Designing a minibinder against a Rhizobium VapC toxin

The target was a VapC family toxin of a type II toxin-antitoxin system from an unclassified Rhizobium, or possibly one domain of that protein.

Target sequence: MIVDSCILIDVSRGNQAALNFLLHQNERPAISMLTVVEVMRGVRKTSEETLFRALFEKMACVPVDLDISLRAGEYLRRYGPSHGVDLVDAVIASTAISMQKPLATLNLKHFPMFPDLARPY

Starting binder sequence: MSKKRRKRQLKALLKELKKLVKRLEKLVDAGSDDDAKIDRLIGQARLHALAFKLTAEDDEDVDEADLRSYRRQKRRLKRLVKKVRKRRAQ

In silico complex, binder last:
């Protein structure tokens, strides 16, 4: 399972449905390194930083390689203007393809390349 | 690597867990009707307890005093959650 930043943010804010979703996964959850950047940009307190550092150490943090980058560029060309797909969305989508893993996100509109996507909670 | 960093993380997570449980207890004991804030505090406390447990599983030399304190906070949290549920069922 590749997990989008919106789910990690919900978990950090005490959303119990988000936490329960992550806890019921059979495999170690995975995130893009760009998700790490996006989450840490929003940190406002030392306690939040400590929490996220501990959580990221328990996750598979996937680097952005050339294959991921090339596919993400194709997604941006195809879907950027029409669906509001930004750089991070495209990299996350491409990462899910490269790892052959499903994607978990609340932002279904941002992932038109996954037409059967449903909210996880 | 970094046994010292892991020890610092455990202590920081425990400190925040204690703070969250204390805030939750104050609201519960005061009979607060701010259910959204109570639920957020419960979720945040549960997350910090989970992060402590996961971090502690990677460290063979976890301070026994810290483990005892963590278990104590988990019991307090469980008791407070039960109290909230009972109050809401009335």
């Amino acid at each position: 399972m590749i997990v989008d930043s919106c789910i990690l943010i919900d978990v950090s804010r005490g959303n119990q449905a988000a936490l329960n979703f992550l806890l019921h996964q059979n495999e170690r959850p995975a995130i893009s390194m760009l998700t790490v950047v996006e989450v840490m940009r929003g940190v406002r307190k030392t306690s939040e930083e400590t929490l996220f550092r501990a959580l990221f150490e328990k996750m598979a943090c996937v680097p952005v390689d050339l294959d991921i980058s090339l596919r993400a560029g194709e997604y941006l060309r195809r879907y950027g203007p029409s669906h509001g797909v930004d750089l991070v969305d495209a990299v996350i989508a491409s990462t899910a393809i490269s790892m052959q893993k499903p994607l978990a996100t609340l932002n279904l509109k941002h992932f038109p390349m996954f037409p059967d996507l449903a909210r996880p909670y | 690597m970094s046994k010292k960093r892991r020890k610092r993380q455990l202590k920081a997570l425990l400190k925040e867990l204690k703070k969250l449980v204390k805030r939750l207890e104050k609201l519960v004991d005061a009979g607060s009707d701010d259910d959204a804030k109570i639920d957020r505090l419960i979720g945040q406390a549960r997350l910090h307890a989970l992060a402590f447990k996961l971090t502690a599983e990677d460290d063979e030399d976890v301070d026994e005093a810290d483990l005892r304190s963590y278990r104590r906070q988990k019991r307090r949290l469980k008791r407070l959650v039960k109290k909230v549920r009972k109050r809401r069922a009335q």

All the structures and outcomes described here were computed predictions, and none was tested by experiment.

The first variant put isoleucine in place of His48, a residue of the binder's second helix that rested against the target's Leu51. With this substitution, predicted affinity fell sharply, and the binder could no longer be placed on the target with confidence. Isoleucine branches close to the backbone and may have fitted poorly here. The starting design remained the template, the best design so far and the basis for the next variant.

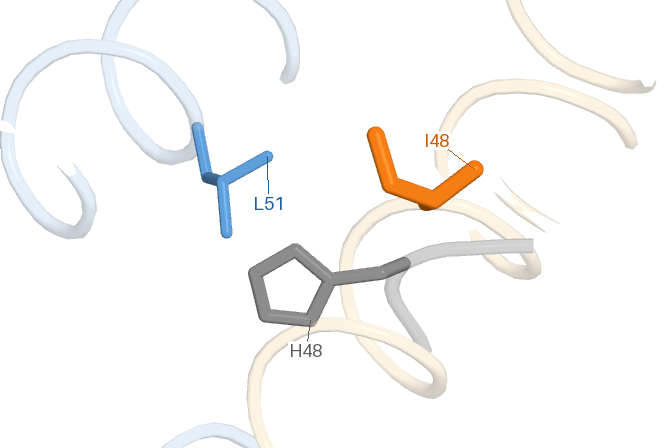
Isoleucine in place of binder His48, with the old side chain in gray, the new one in orange and the target's Leu51 in blue. Throughout, dashed lines are the polar contacts of just the one model drawn; the text goes by what most predictions agree on, which may be fewer bonds.

Next came lysine in place of Gln44, which lay against the target's Arg13 from the second helix. Modeling suggested that the binder gained affinity. Lysine kept that contact, while the binder's Arg46 picked up packing with the target's Leu19 and a hydrogen bond to its Asn20. Since lysine and arginine are both positive, the benefit may have come from this nearby adjustment. Lys44 became part of the template.

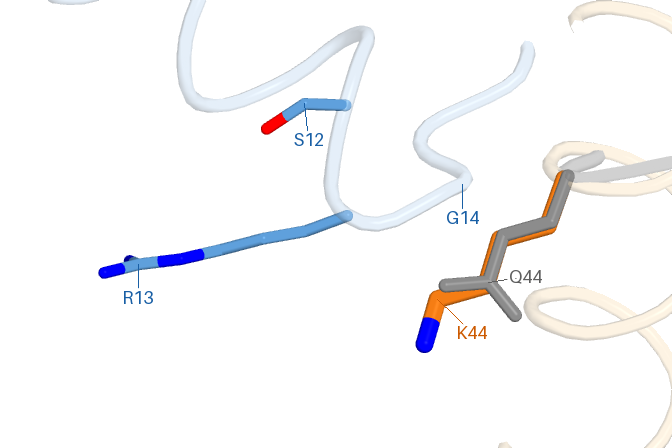
Lysine in place of binder Gln44, with the target's Ser12, Arg13 and Gly14.

In the binder's first helix, phenylalanine was tried in place of Gln9, which touched the target's Thr50 in this template. The substitution left predicted affinity lower than before. The ring reached both Thr50 and Arg53 of the target, so added contact was not enough; a rigid, bulky group may have been awkward at this spot.

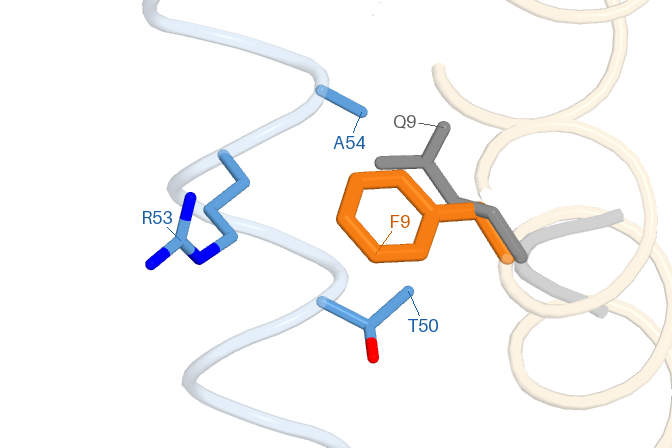
Phenylalanine in place of binder Gln9, with the target's Thr50, Arg53 and Ala54.

Threonine then took the place of Arg46, a second-helix residue that hydrogen-bonded to the target's Gln16 and Asn20 and leaned on its Leu19. The prediction marked this substitution as strongly affinity-reducing. Threonine still met Leu19, but the hydrogen bonds vanished, as did the packing of the binder's Ile42 against Gln16. It was probably too short to reach arginine's polar partners.

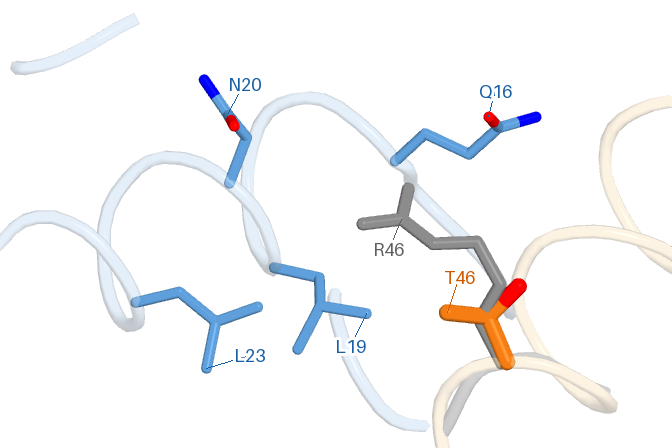
Threonine in place of binder Arg46, with the target's Gln16, Leu19, Asn20 and Leu23.

Another variant carried aspartate in place of Glu16, which sat in the first helix against the target's Ser47. Through this shortening of the side chain, modeled affinity fell. Aspartate made a hydrogen bond to Ser47, but elsewhere the salt bridge between the binder's Asp58 and the target's Lys58 was lost. Reaching the serine with a shorter residue may have shifted the binder.

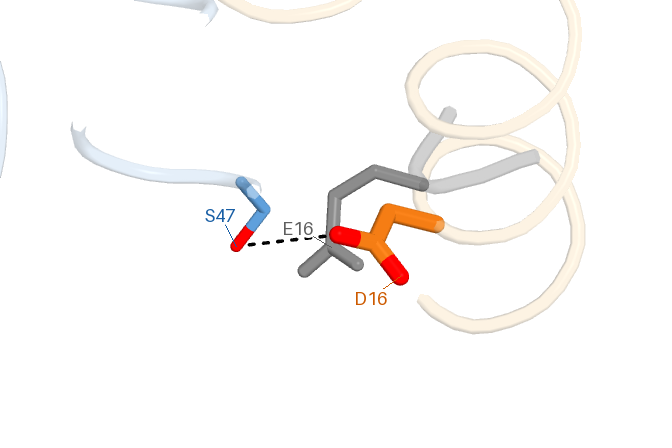
Aspartate in place of binder Glu16, with the target's Ser47.

Methionine was also tried in place of Glu16, the same neighbor of the target's Ser47. Modeling suggested that the binder retained about the same affinity. Methionine only grazed the serine. Taken with the aspartate variant, this hinted that length mattered more here than negative charge. The template kept its glutamate.

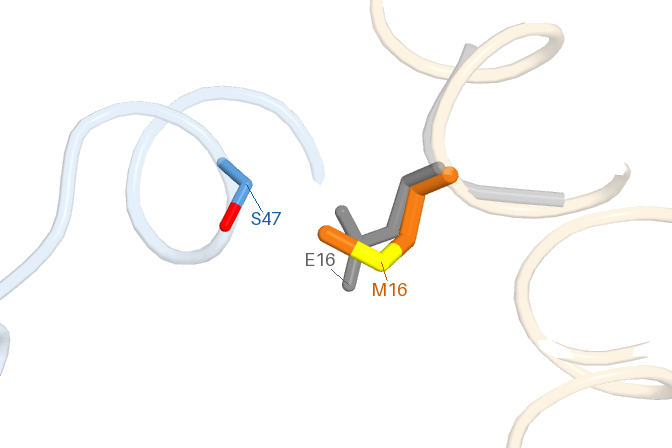
Methionine in place of binder Glu16, with the target's Ser47.

Asparagine went in place of Leu13, a first-helix residue nestled against the target's Thr50 and Leu51. This left computed affinity far lower than before. No reliable arrangement of the complex emerged, so there were no new contacts to interpret. A likely cause was the exchange of a hydrophobic side chain for a polar amide, which is costly to bury without hydrogen-bond partners.

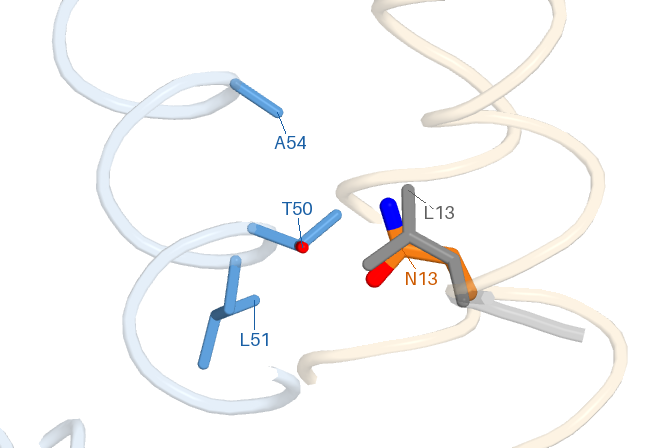
Asparagine in place of binder Leu13, with the target's Thr50, Leu51 and Ala54.

The next substitution was tryptophan in place of Asp58, which sat in the second helix, formed a salt bridge with the target's Lys58 and lay near its similarly acidic Glu57. The predicted effect was a large reduction in affinity. Tryptophan found no consistent partner on the target. Any relief from repulsion by Glu57 was apparently outweighed by the lost salt bridge or the added bulk.

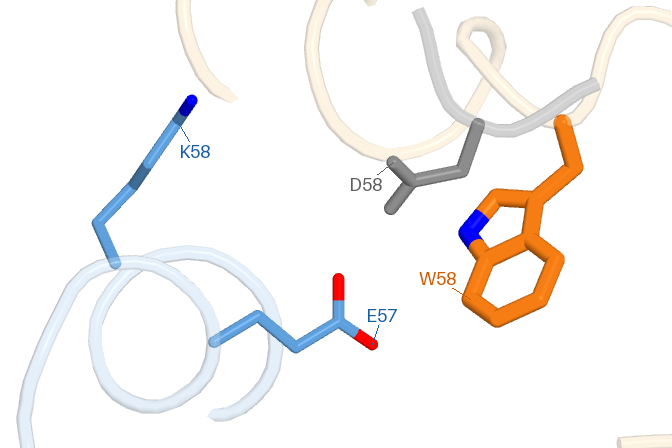
Tryptophan in place of binder Asp58, with the target's Glu57 and Lys58.

Methionine was then put in place of Leu13, the binder's contact with the target's Thr50 and Leu51. With the binder modified this way, its expected affinity dropped. Methionine held on to Thr50 but not Leu51. The setback was smaller than with asparagine, suggesting that hydrophobic character helped but that leucine's branched shape also counted.

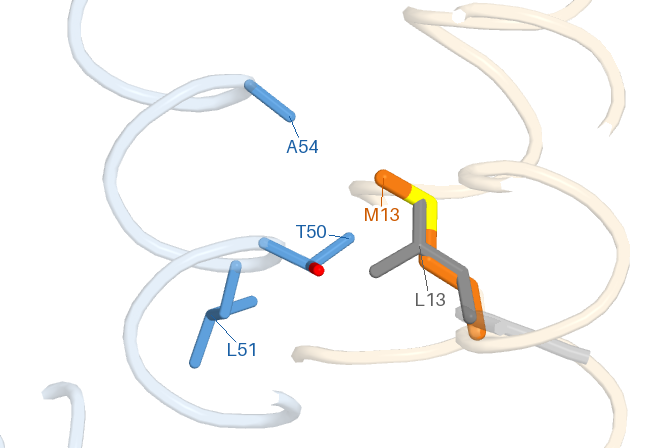
Methionine in place of binder Leu13, with the target's Thr50, Leu51 and Ala54.

In the second helix, histidine took the place of Arg40, which only brushed the target's Arg13 and Gly14. Modeling suggested that the binder lost a great deal of affinity. Histidine hydrogen-bonded to the backbone of Arg13, while the binder's Lys44 stopped packing against that residue. The new bond may have come at the expense of a more useful arrangement.

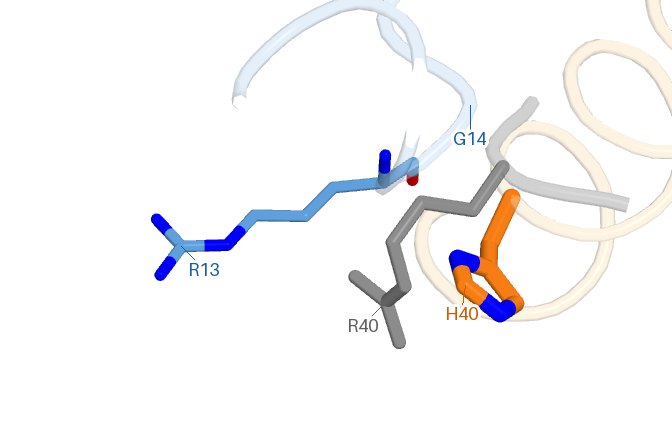
Histidine in place of binder Arg40, with the target's Arg13 and Gly14.

Alanine was tried in place of Leu47, which reached from the second helix to a hydrophobic patch formed by the target's Val11, Leu51 and Leu55. The substitution left predicted affinity higher than before. Alanine touched only Leu51, and the binder's Arg46 lost its packing against the target's Leu19. These contacts did not explain the gain, although a small, helix-favoring residue might have let the helix settle more comfortably. Ala47 joined Lys44 in the template.

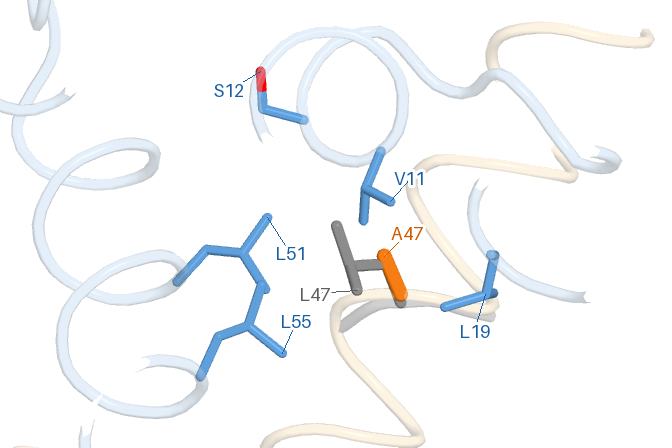
Alanine in place of binder Leu47, with the target's Val11, Ser12, Leu19, Leu51 and Leu55.

On this template, phenylalanine went in place of Arg46, which still hydrogen-bonded to the target's Gln16. The substitution came out as affinity-reducing in the prediction. The ring made only glancing contact with the target's Leu19. Like threonine, it failed to replace the bond to Gln16, which pointed to a need for a long hydrogen-bond donor.

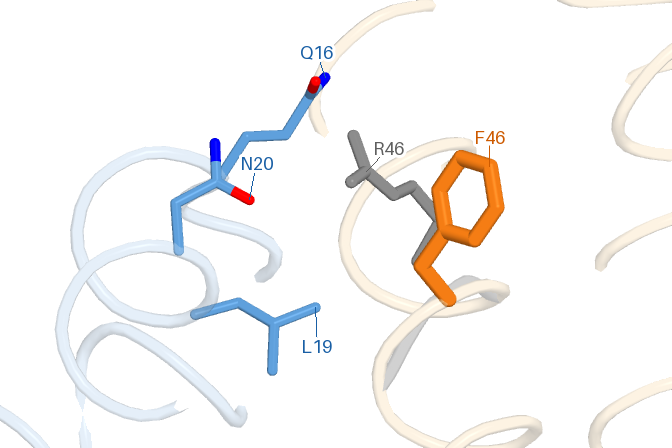
Phenylalanine in place of binder Arg46, with the target's Gln16, Leu19 and Asn20.

In the binder's third helix, alanine took the place of Lys82, which had no persistent contact with the target. Through this change, computed affinity held roughly steady. Alanine made no lasting contact either, as might be expected for a position away from the interface. The template was unchanged.

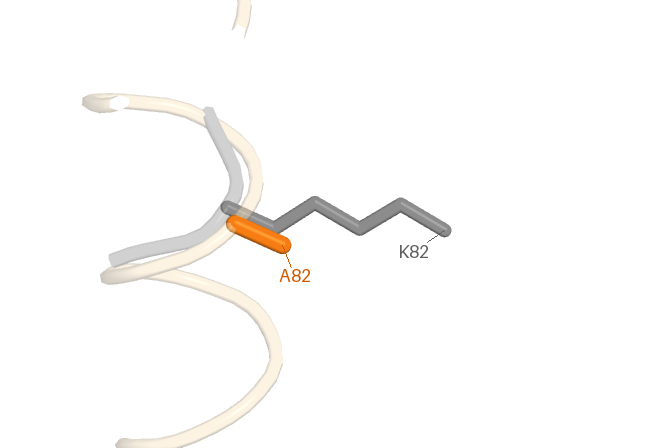
Alanine in place of binder Lys82, with no target residue near enough to be drawn.

Aspartate in place of Arg5 reversed the charge of a first-helix residue that had no stable target partner in this template. Modeling suggested that the binder kept much the same affinity. Aspartate did not settle against the target either, despite the target's positive Arg53 nearby, so charge seemed to matter little here. Arg5 stayed.

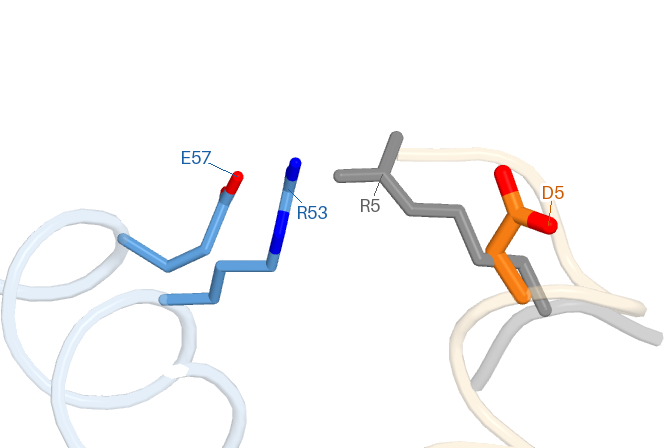
Aspartate in place of binder Arg5, with the target's Arg53 and Glu57.

Phenylalanine was next put in place of Ile42, a second-helix residue that pressed against the target's Gln16. This left modeled affinity about where it was. The ring scarcely met Gln16, while the binder's Arg46 regained contact with the target's Leu19. The loss and the gain may have canceled out, and the substitution was not carried forward.

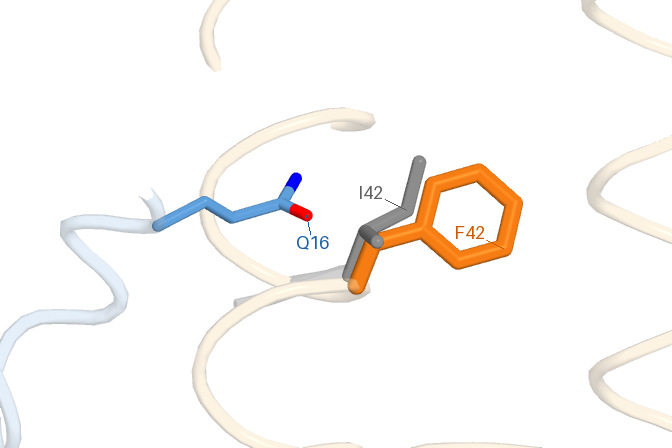
Phenylalanine in place of binder Ile42, with the target's Gln16.

Back in the first helix, methionine went in place of Gln9, which by now lay against the target's Ala54. The prediction classed this substitution as affinity-enhancing. Methionine kept the contact with Ala54 and added one with the target's Arg53. Phenylalanine, on an earlier template, had also reached Arg53 but without Ala54, so a flexible nonpolar chain may have followed this surface better than a ring. Met9 entered the template.

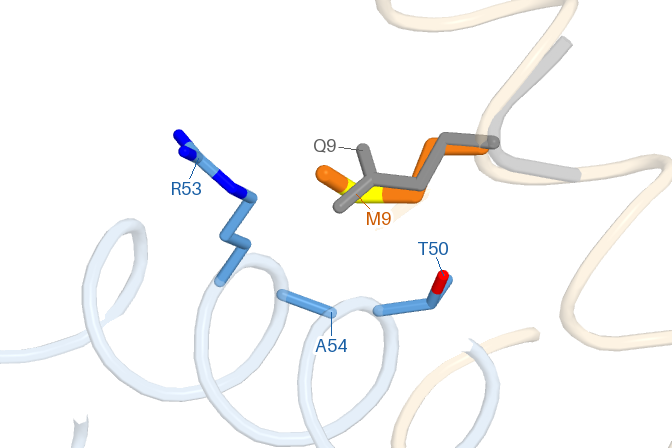
Methionine in place of binder Gln9, with the target's Thr50, Arg53 and Ala54.

Glutamine was tried in place of Thr55, a second-helix residue in faint contact with the target's Ala54 and Lys58. With this substitution, predicted affinity stayed about level. Glutamine packed against Ala54 and hydrogen-bonded to its backbone, and the binder's Leu13 also reached Ala54. The added contacts may only have repaid the cost of immobilizing a longer polar side chain. The template kept Thr55.

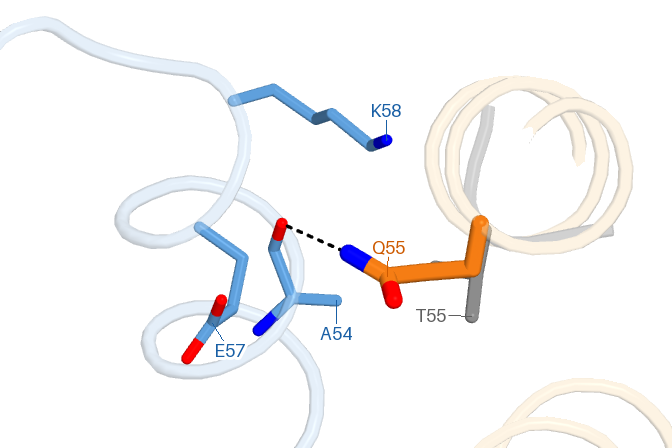
Glutamine in place of binder Thr55, with the target's Ala54, Glu57 and Lys58.

The best design overall carried methionine in place of Gln9, lysine in place of Gln44 and alanine in place of Leu47. It was predicted to bind far better than the starting design, and its interface was modeled with confidence.

Final binder sequence: MSKKRRKRMLKALLKELKKLVKRLEKLVDAGSDDDAKIDRLIGKARAHALAFKLTAEDDEDVDEADLRSYRRQKRRLKRLVKKVRKRRAQ

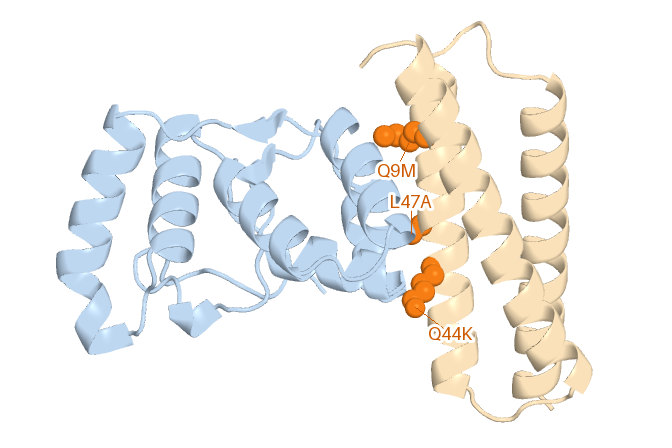
The whole final complex, with the target in pale blue, the binder in pale orange and the substituted side chains Met9, Lys44 and Ala47 as orange spheres.

For this target, the predictions favored a binder whose first helix brought well-fitted nonpolar side chains to the target's stretch from Thr50 to Ala54. That meant flexible methionine at binder position 9, against Arg53 and Ala54, and leucine at position 13, against Thr50. At position 16, beside the target's Ser47, glutamate and methionine served about equally well.

Along the second helix, they favored lysine at position 44 against the target's Arg13, a long hydrogen-bonding arginine at 46 for its Gln16, a small alanine at 47 against its Leu51, and an acidic aspartate at 58 for its Lys58. The binder's Arg40 and His48 were best kept, though each faced only one alternative. Its Leu50 and Leu54 contacted the target's Leu23 and Lys58, respectively, but were never varied. Binder positions 5, 42, 55 and 82 tolerated the substitutions tried.

The predictions disfavored aromatic rings at binder positions 9, 46 and 58, a polar amide or unbranched methionine at 13, shortened side chains at 16 and 46, histidine at 40 and isoleucine at 48. Extra contacts alone were a poor guide to predicted affinity. The favored design combined side chains of suitable size with an intact hydrogen bond to the target's Gln16 and a salt bridge to its Lys58.